Engineer: The target is the N-terminal domain of a molybdenum-binding protein from Coriobacteriia: MSELANLKPTIRLSIMNPDSESGSLFGRGIANLCLGVRETGSLNASAKGMGMAYSKAWRIVKDTEAALGIQLLDRDGAHGSTLTEAGDKLLDAYVAIDKKLQEDAEKEFARILG

The starting design is an antibody Fv: VH: QVQLQESGPGLVKPSETLSLTCTVSGFIDGYSFYHWVRQAPGKGLEWLGVIPYLTNAAYNTPFTSRLTISVDTSKNQFSLKLSSVTAADTAVYYCARTDSRSNTHWGQGTLVTVSS VL: EIVLTQSPDFQSVTPKEKVTITCRASQSVGRSLHWYQQKPDQSPKLLIKHASTLISGIPSRFSGSGSGTDFTLTINSLEAEDAATYYCQQSYDFRTTFGQGTKLEIK

Structure prediction before any mutation:
Amino acid sequence: MSELANLKPTIRLSIMNPDSESGSLFGRGIANLCLGVRETGSLNASAKGMGMAYSKAWRIVKDTEAALGIQLLDRDGAHGSTLTEAGDKLLDAYVAIDKKLQEDAEKEFARILG
Amino acid sequence: QVQLQESGPGLVKPSETLSLTCTVSGFIDGYSFYHWVRQAPGKGLEWLGVIPYLTNAAYNTPFTSRLTISVDTSKNQFSLKLSSVTAADTAVYYCARTDSRSNTHWGQGTLVTVSS
Amino acid sequence: EIVLTQSPDFQSVTPKEKVTITCRASQSVGRSLHWYQQKPDQSPKLLIKHASTLISGIPSRFSGSGSGTDFTLTINSLEAEDAATYYCQQSYDFRTTFGQGTKLEIK
């Protein structure tokens, strides 16, 4: 019991379209790119904040949009971008669900081992 | 309604290291931006640095050689260390958090005086 | 570095009048510009995010406009409690900056 006291569970949420043939998912990477777009108005700036090349960030966005069947970003000039209404809602859901699951996992872990 | 609280010594001697901690009333999460900002008496706001998404810190250019910002997620704290302080570093120091919806909340601030 | 220049530095204004404060960026920041109010001995308070989005709980007499390099904060019918210093802040990159501030006093 005491040797487990320093352990913490962790959760990795992904959202998928069950009808998709692609393995691409809405996970933490695309969520962070979308958060950076929300804050900066630029996918390029978001990618830089993650230490990621712009071309890779764009590919992740496009692959995710194709897999989910929804558009996440609107173009707003050369590297400018904003979230679509659907992208905005999905991002909020992802963040809220991930936070709740992490909180619940930590509570349940402590309860079961306590 | 996340709350932030700065803590640390209010008086620091010249040439020493100023060390402050910000305690966050929830989890420090990877969806937020954690900032340090200061305001010298009678002056404007001066951004010091940020940790975006629990990644590497970014610092305001004049401070890159003296400033370290770090996070301890297990204690829900992030910290500032500013080395080699002078009287010019006397200011109110604020921690701030920009959440996933781009809403920013500030601590109440703590005055740090650099004096012999 | 993206420099934000506010105008005016100081303004004394009669209650119920309209107040306009401007912020000019040294390069385009898109719509990633935010406005803060700071009263004496208080922390800054976010009023408007992303140029024009009013923060929940902020009176509707506050509004913001602009994009790119030129931005405006407007207070349509000034009240005595609006006496404060106002700052613009850009978040176009994570190395953010603030304007120098505009102090607003009531006559």
């Amino acid at each position: 019991m005491s040797e487990l006291a320093n352990l913490k569970p962790t959760i990795r949420l992904s959202i998928m379209n069950p009808d998709s043939e692609s393995g691409s998912l809405f996970g933490r990477g695309i969520a962070n790119l979308c958060l950076g777009v929300r804050e900066t108005g630029s996918l390029n700036a978001s990618a830089k904040g993650m230490g990621m090349a712009y071309s890779k960030a764009w590919r992740i966005v496009k692959d995710t949009e194709a897999a989910l069947g929804i558009q996440l970003l609107d173009r707003d000039g050369a590297h400018g971008s904003t979230l679509t209404e659907a992208g905005d809602k999905l991002l909020d859901a992802y963040v809220a669900i991930d936070k709740k699951l992490q909180e619940d996992a930590e509570k349940e872990f402590a309860r079961i081992l306590g | 309604q996340v709350q932030l609280q700065e803590s640390g010594p209010g008086l620091v001697k010249p040439s020493e290291t100023l060390s402050l901690t910000c305690t966050v009333s929830g989890f420090i999460d990877g969806y937020s931006f954690y900032h340090w900002v200061r305001q010298a008496p009678g002056k404007g706001l001066e951004w010091l640095g940020v940790i975006p998404y629990l990644t590497n810190a970014a610092y305001n250019t004049p401070f890159t050689s003296r400033l370290t910002i770090s996070v301890d997620t297990s204690k829900n704290q992030f910290s500032l260390k500013l080395s080699s302080v002078t009287a010019a570093d006397t200011a109110v120091y604020y921690c701030a958090r920009t959440d996933s919806r781009s809403n920013t909340h500030w601590g109440q601030g703590t005055l740090v005086t650099v004096s012999s | 570095e993206i420099v934000l220049t506010q105008s005016p530095d100081f303004q004394s204004v009669t209650p119920k009048e309209k107040v306009t404060i401007t912020c000019r960026a040294s390069q385009s920041v898109g719509r990633s510009l935010h406005w803060y109010q700071q009263k004496p001995d208080q922390s800054p308070k976010l009023l408007i995010k992303h140029a024009s989005t009013l923060i929940s709980g902020i009176p509707s007499r506050f509004s913001g406009s602009g994009s790119g390099t030129d931005f405006t904060l407007t207070i349509n019918s000034l009240e005595a409690e609006d006496a404060a210093t106002y700052y613009c802040q850009q978040s176009y990159d994570f190395r953010t900056t603030f304007g120098q501030g505009t102090k607003l006093e009531i006559k």

How does it sit?

Analyst: All structures and binding changes here are computed, with no confirmation by measurement. H: and L: mark the antibody's heavy and light chains, each numbered sequentially, and target residues have no prefix.

In CDR-H1, H:Tyr31 lies against a patch of helical residues that includes Leu35, Tyr94 and Val95, while H:Asp29 forms a salt bridge with Lys99. CDR-H3 and the light chain gather around a helix end at Arg38, Glu39 and Thr40, hydrogen-bonding to its backbone and to the Glu39 side chain. CDR-H2 reaches Leu35 and Gly36 through H:Tyr53.

Engineer: The first candidate has glycine in place of H:Tyr31. That tyrosine touches Arg28, Leu35, Tyr94, Val95, Asp98 and Lys99, and hydrogen-bonds to Asp98. What happens?

Analyst: Predicted affinity is about unchanged, so the start remains the incumbent. Glycine only grazes Arg28 and Leu35, and H:Asp29 loses its salt bridge. H:Arg97 is no longer near the like-charged Lys99, which may compensate, but the contacts do not really explain why the loss costs so little.

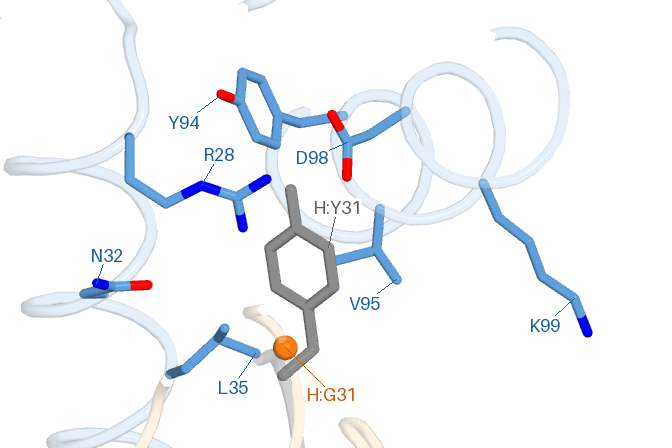
Glycine in place of H:Tyr31 near Arg28, Leu35 and Asp98, with the old side chain gray, the new residue orange and target residues blue. These views use one predicted model apiece and draw its polar contacts as dashes; the description keeps to bonds found in a majority of the models.

Engineer: And phenylalanine in place of H:Tyr31, on that same patch?

Analyst: It is predicted to improve binding and becomes the incumbent. The ring keeps its neighbors but gives up the Asp98 hydrogen bond. Elsewhere, packing lapses between H:Phe33 and Glu39, and between H:Arg101 and Asp92. The hydroxyl may not repay the cost of shedding water in this setting.

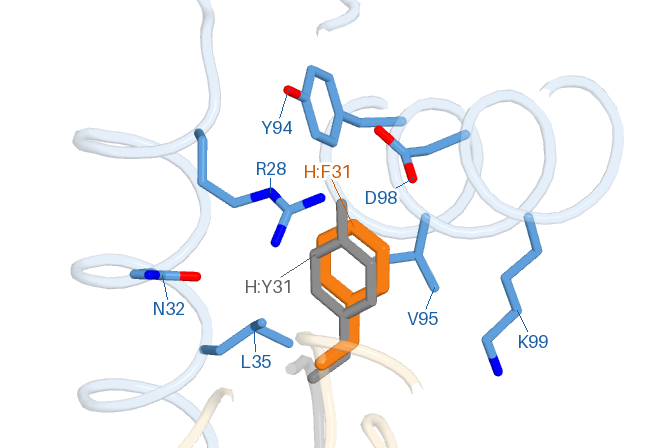
Phenylalanine in place of H:Tyr31, with Leu35, Tyr94, Val95 and Asp98.

Engineer: L:Ser32 rests on Thr40 and hydrogen-bonds to the backbone of Glu39 and Thr40. What about glutamate in its place?

Analyst: Predicted affinity falls sharply. Glutamate lies against Thr40 and Gly41 without those bonds, and L:His50 loses its bond to the Glu39 backbone, although H:Phe33 regains contact with Glu39. A longer, negative side chain probably fits poorly beside backbone carbonyls and an acidic residue.

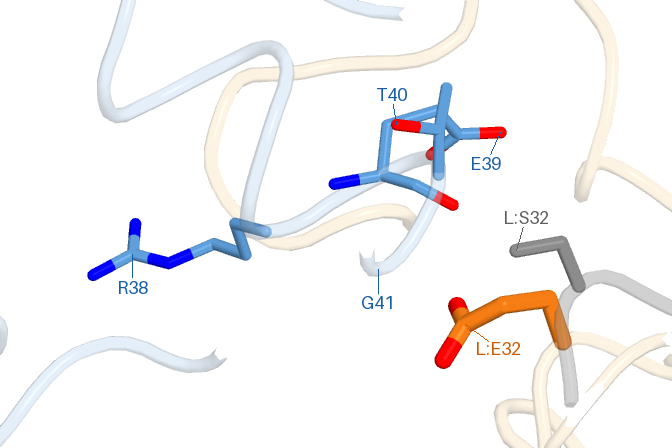
Glutamate in place of L:Ser32, beside Glu39, Thr40 and Gly41.

Engineer: What does arginine do in place of L:Tyr92, which leans on Ser42 in a target loop?

Analyst: The predicted effect is positive, and the mutation is carried forward. Arginine hydrogen-bonds to the backbone of Thr40 and Gly41. H:Thr55 gains a bond to the Gly49 backbone, and H:Phe33 and H:Arg101 recover their packing. Carbonyls at a helix end often suit a positive group, though the gain could also come from the wider adjustment or from removing the ring.

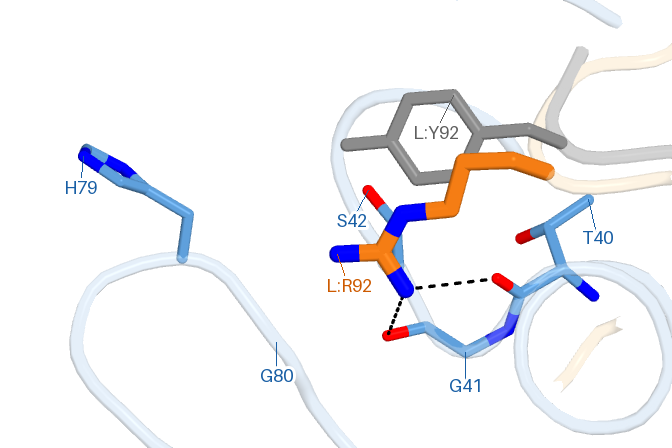
Arginine in place of L:Tyr92, with Thr40, Gly41, Ser42 and His79.

Engineer: Suppose we take glycine in place of L:Ser32, the serine bonded to the Glu39 and Thr40 backbone.

Analyst: That is computed to be unfavorable. Glycine makes no lasting contact, H:Thr55 loses its bond to Gly49, and L:Arg92 trades the Gly41 backbone for that of His79. A small side chain seems useful here, perhaps to fill the space against Thr40 or to steady the loop.

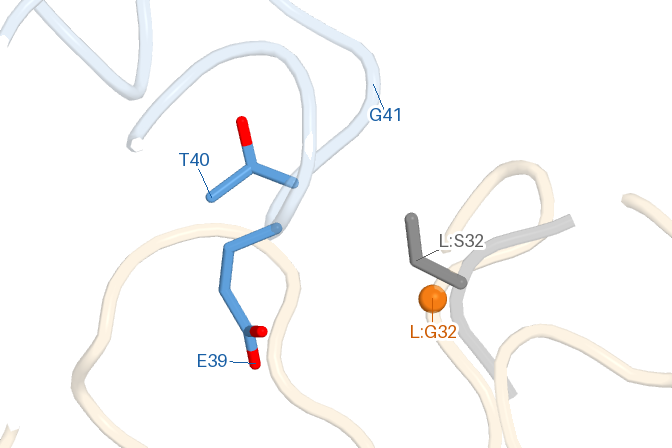
Glycine in place of L:Ser32, near Glu39 and Thr40.

Engineer: L:Asp93 only brushes Thr40 and Ala45. How does glycine fare in its place?

Analyst: It is predicted to impair binding. Glycine still brushes Ala45, and L:Arg92 adds a bond to the His79 backbone, so the contacts do not account for the loss. Extra flexibility in CDR-L3 is one possibility.

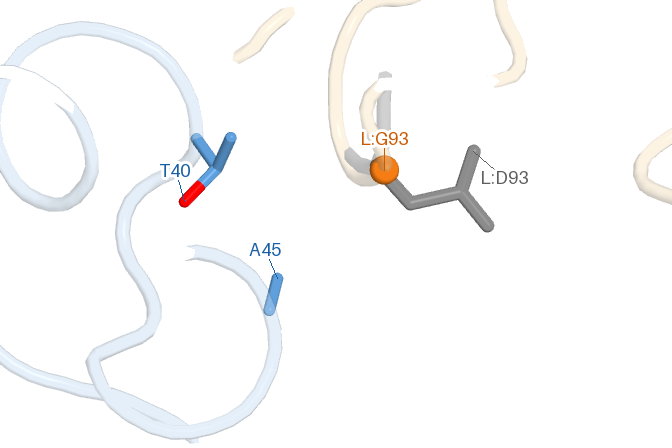
Glycine in place of L:Asp93, near Thr40 and Ala45.

Engineer: What about asparagine in place of L:Arg92, which bonds to the Thr40 and Gly41 backbone?

Analyst: Predicted affinity falls, so arginine stays. Asparagine loses both bonds and only skims Thr40 and Ala45. It may bring a polar group to the interface without reaching a partner, a cost separate from the missing bonds.

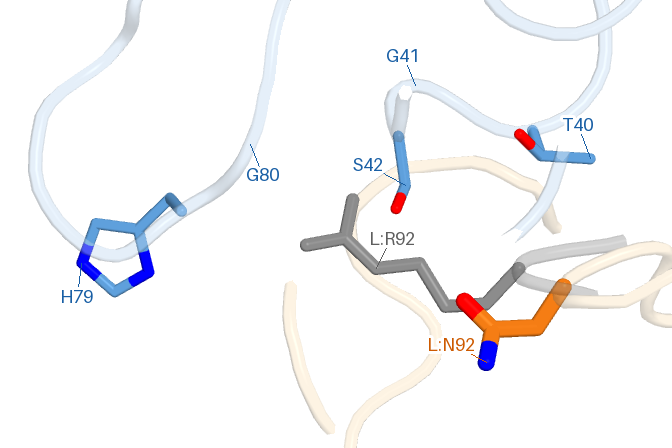
Asparagine in place of L:Arg92, with Thr40, Gly41 and Ser42.

Engineer: The next candidate combines glutamine in place of H:Tyr53, glutamate in place of H:Ser102 and tyrosine in place of L:Phe94. What do the old residues touch, and what follows?

Analyst: H:Tyr53 contacts Asn32 and Leu35 and bonds to the Gly36 backbone, H:Ser102 bonds to Glu39, and L:Phe94 lies on Thr40 and Gly49. The predicted effect is negative. H:Gln53 touches Asn32 and bonds to its backbone, while L:Tyr94 keeps the ring's contacts. H:Glu102 meets Arg38 but sits close to Glu39, whose backbone bond to L:His50 disappears. Repulsion between the acids is plausible, but no mutation is isolated.

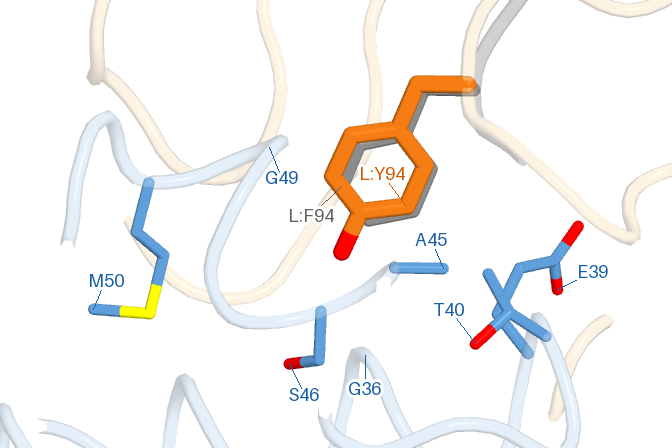
Tyrosine in place of L:Phe94, with Thr40 and Gly49.

Engineer: Another has glutamate in place of H:Thr55, phenylalanine in place of H:Ala58 and alanine in place of L:Ser32. The threonine bonds to the Gly49 backbone, H:Ala58 has no stable contact, and the serine holds the Glu39 and Thr40 backbone. How does it compare?

Analyst: Predicted affinity rises, and all three mutations enter the incumbent. H:Phe58 settles on Gly49, which H:Glu55 scarcely reaches. L:Ala32 stays against Thr40 without the hydrogen bonds, and H:Tyr53 gains a bond to the Asn32 backbone. Glycine leaves a helix surface open for a ring to cover, which may help, but the credit belongs to the set.

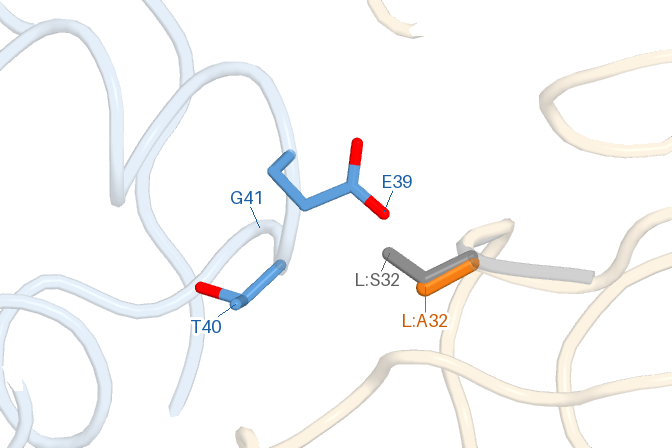
Alanine in place of L:Ser32, beside Glu39, Thr40 and Gly41.

Engineer: H:Phe31 now touches Arg28, Leu35, Tyr94, Val95 and Asp98. What does tyrosine in its place do in this background?

Analyst: The predicted effect is neutral, and phenylalanine stays. Tyrosine restores the Asp98 bond and the Lys99 contact, while H:Ser100 loses its packing against Val95. The earlier advantage of phenylalanine apparently depends on the surrounding residues.

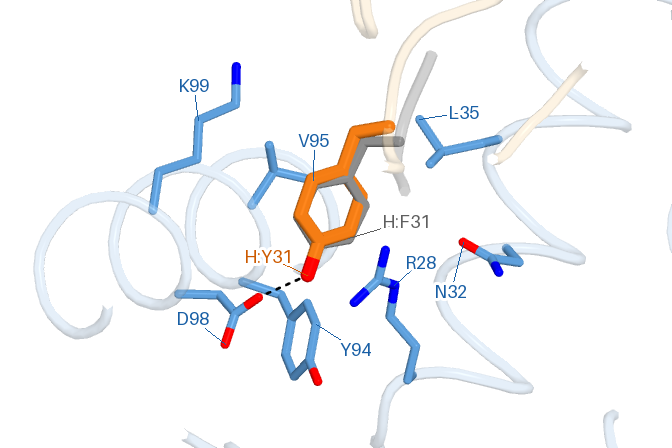
Tyrosine in place of H:Phe31, with Val95, Asp98 and Lys99.

Engineer: And isoleucine in place of H:Pro52, which hardly reaches Gly49?

Analyst: That is computed to be favorable and gives a new incumbent. Isoleucine packs against Gly49, and H:Asn56 gains a bond to that residue's backbone, although H:Tyr53 loses its bond to Gly36. The branched side chain probably covers this surface better, and removing proline may let the loop adjust.

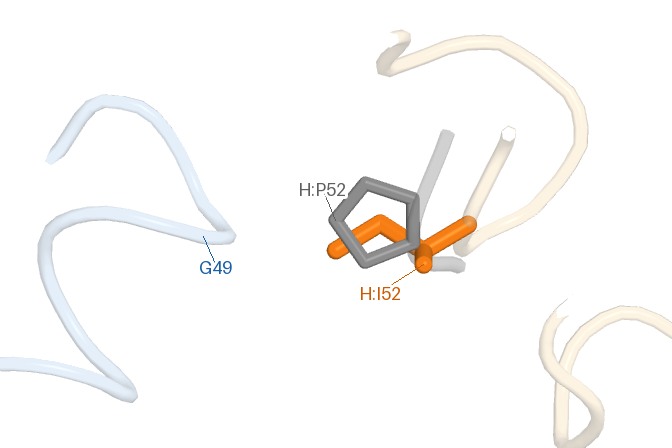
Isoleucine in place of H:Pro52, next to Gly49.

Engineer: Consider histidine in place of H:Tyr53, glutamine in place of H:Asn56 and methionine in place of L:Arg92, all together.

Analyst: In the incumbent, H:Tyr53 touches Asn32 and Met50 and bonds to the Asn32 backbone, while H:Asn56 bonds to Gly49. L:Arg92 rests on Ser42 and bonds to the backbone of Thr40, Gly41 and His79. The combination is predicted to impair binding. H:His53 touches Asn32 and Leu35, H:Gln56 meets Gly49 as H:Ile52 leaves it, and L:Met92 only grazes Thr40 and Ala45. All those backbone bonds vanish, which may contribute, but the blame cannot be divided.

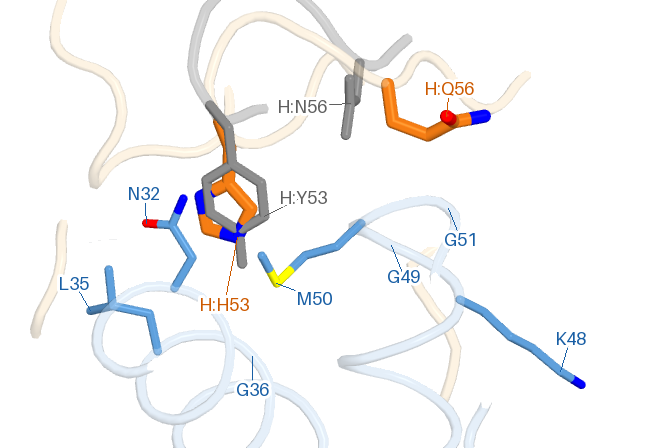
Histidine in place of H:Tyr53 and glutamine in place of H:Asn56, with Asn32, Leu35 and Gly49.

Engineer: What about just phenylalanine in place of H:Tyr53, the ring bonded to Asn32 and touching Met50?

Analyst: Predicted affinity holds level, and tyrosine is retained. Phenylalanine loses the backbone bond but contacts Asn32, Leu35 and Met50. The hydroxyl looks dispensable, perhaps because the added nonpolar contact makes up for it.

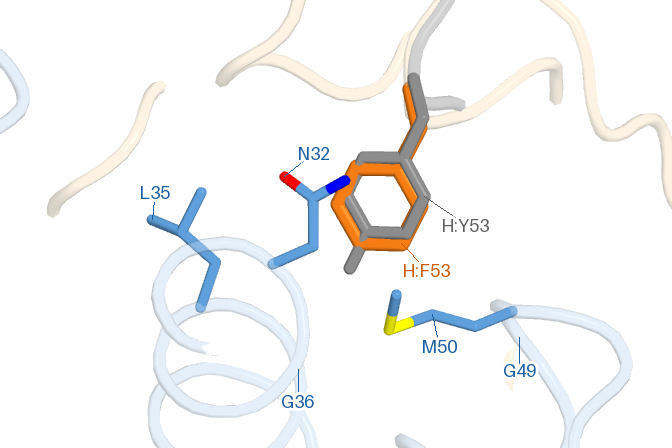
Phenylalanine in place of H:Tyr53, with Asn32, Leu35 and Met50.

Engineer: And glycine in place of L:Arg92, with its contacts to Thr40, Gly41, Ser42 and His79?

Analyst: The computed effect is about neutral, leaving the incumbent unchanged. Glycine has only glancing contact with Thr40 and Ala45, and H:Phe27 comes away from Glu103. The contacts do not explain this tolerance, but arginine's bonds appear not to be essential. Glycine might permit a loop shape that asparagine does not.

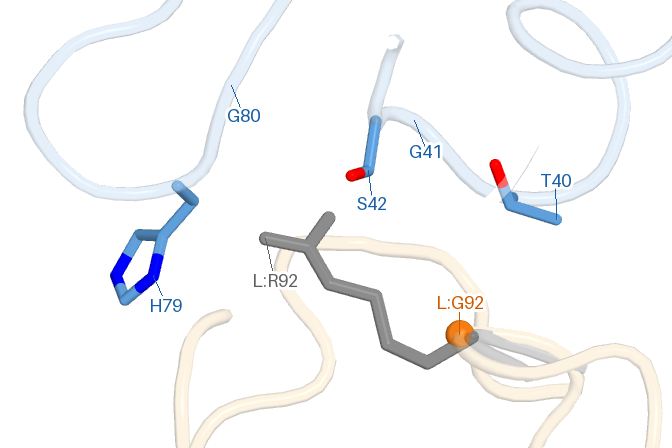
Glycine in place of L:Arg92, near Thr40, Gly41, Ser42 and His79.

Engineer: H:Arg101 makes a salt bridge with Asp92 but lies near the like-charged Arg38. What happens with tyrosine in its place?

Analyst: Little change in binding is predicted, so arginine remains. Tyrosine lies against Asp92. Removing the charge takes away an attraction and a repulsion together, and they may roughly cancel.

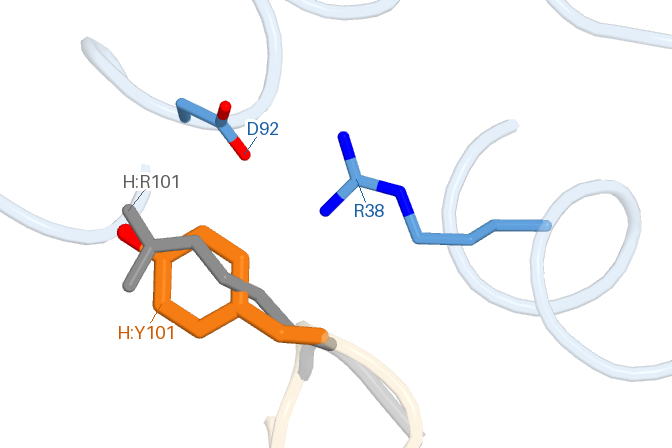
Tyrosine in place of H:Arg101, with Arg38 and Asp92.

Engineer: How about histidine in place of H:Ser102, which hydrogen-bonds to Glu39?

Analyst: Predicted affinity is much the same, and serine is kept. Histidine preserves the bond and adds packing against Glu39, while H:Arg101 comes against Arg38. The position seems to accept a larger residue that still gives the carboxylate a partner.

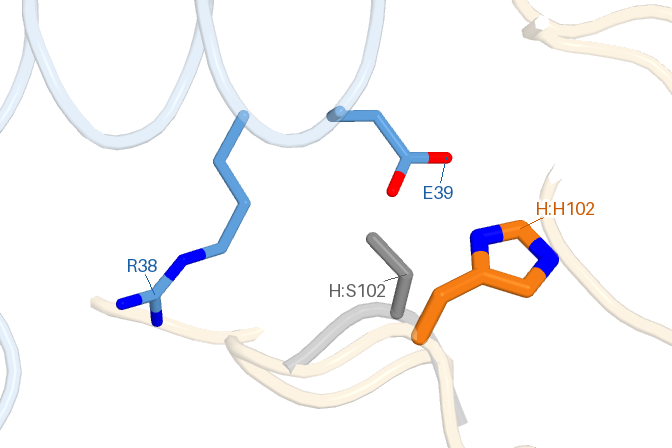
Histidine in place of H:Ser102, beside Arg38 and Glu39.

Engineer: Take asparagine in place of H:Arg97, tyrosine in place of H:Ser102 and leucine in place of L:Ser91. The arginine sits near Lys99, both serines bond to the Glu39 side chain, and L:Ser91 also holds its backbone. What is the result?

Analyst: The predicted effect is strongly negative. H:Asn97 has no lasting contact, and H:Tyr102 and L:Leu91 press on Glu39 without bonding to it. L:Arg92 loses Gly41, Ser42 and His79, while H:Phe27 gains Lys99. Enclosing a carboxylate while removing its partners is a likely cost, though the three mutations are not separated.

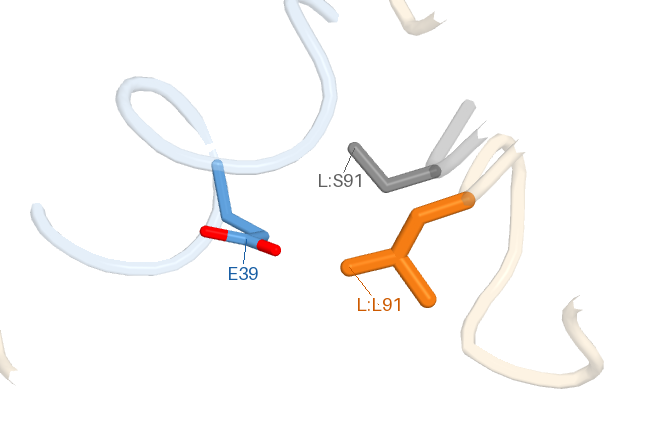
Leucine in place of L:Ser91, next to Glu39.

Engineer: With H:Ile52 present, what does tyrosine in place of H:Phe31 do on the patch of Arg28, Leu35, Tyr94, Val95 and Asp98?

Analyst: It is again computed to be neutral and is not adopted. The Asp98 bond and Lys99 contact return, while H:Phe27 loses Glu103. The extra hydrogen bond seems to bring no net benefit.

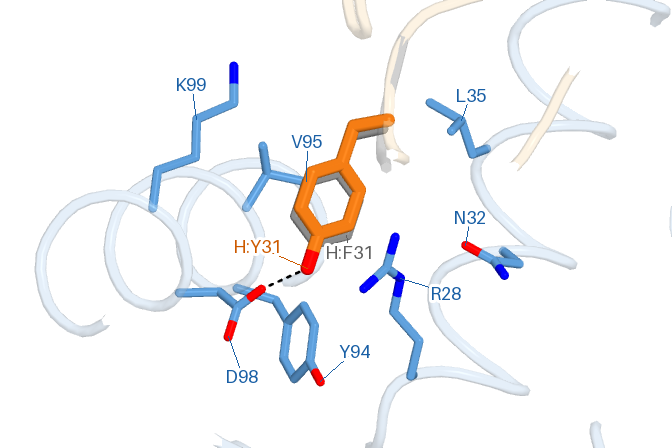
Tyrosine in place of H:Phe31, with Arg28, Leu35, Asp98 and Lys99.

Engineer: Which design ranks highest overall?

Analyst: The incumbent, carrying H:Phe31, H:Ile52, H:Glu55, H:Phe58, L:Ala32 and L:Arg92. Its predicted binding is far better than that of the start, and its interface is modelled with confidence: VH: QVQLQESGPGLVKPSETLSLTCTVSGFIDGFSFYHWVRQAPGKGLEWLGVIIYLENAFYNTPFTSRLTISVDTSKNQFSLKLSSVTAADTAVYYCARTDSRSNTHWGQGTLVTVSS VL: EIVLTQSPDFQSVTPKEKVTITCRASQSVGRALHWYQQKPDQSPKLLIKHASTLISGIPSRFSGSGSGTDFTLTINSLEAEDAATYYCQQSRDFRTTFGQGTKLEIK

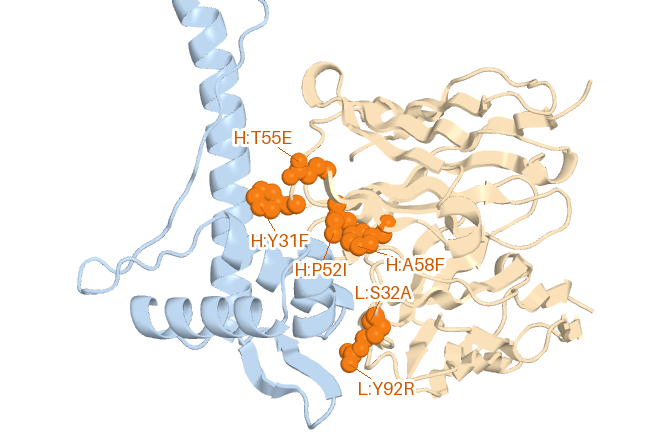
The whole final complex, with the target pale blue, the binder pale orange and side chains that differ from the start as orange spheres.

Engineer: So what does this target want from a binder?

Analyst: The predictions favor hydrogen-bond partners around Glu39, supplied here by L:Ser91, L:His50 and either serine or histidine at H:102. Beside Thr40 they favor a small side chain at L:32, serine or alanine. At L:92, arginine outranks tyrosine and asparagine, although glycine matches it.

Over Gly49 they favor nonpolar cover from H:Ile52 and possibly H:Phe58, which is only seen as part of a combination. Either phenylalanine or tyrosine serves at H:53 against Asn32 and Met50. At H:31, on the Leu35, Tyr94 and Val95 patch, phenylalanine equals or beats tyrosine, yet glycine's tolerance in the starting design warns that broad contact need not mean a large contribution.

The predictions argue most strongly against glutamate at L:32, and against the combination that surrounds Glu39 with bulky side chains that do not bond to it. They also disfavor glycine at L:32 and at L:93, even though the latter position hardly touches the target.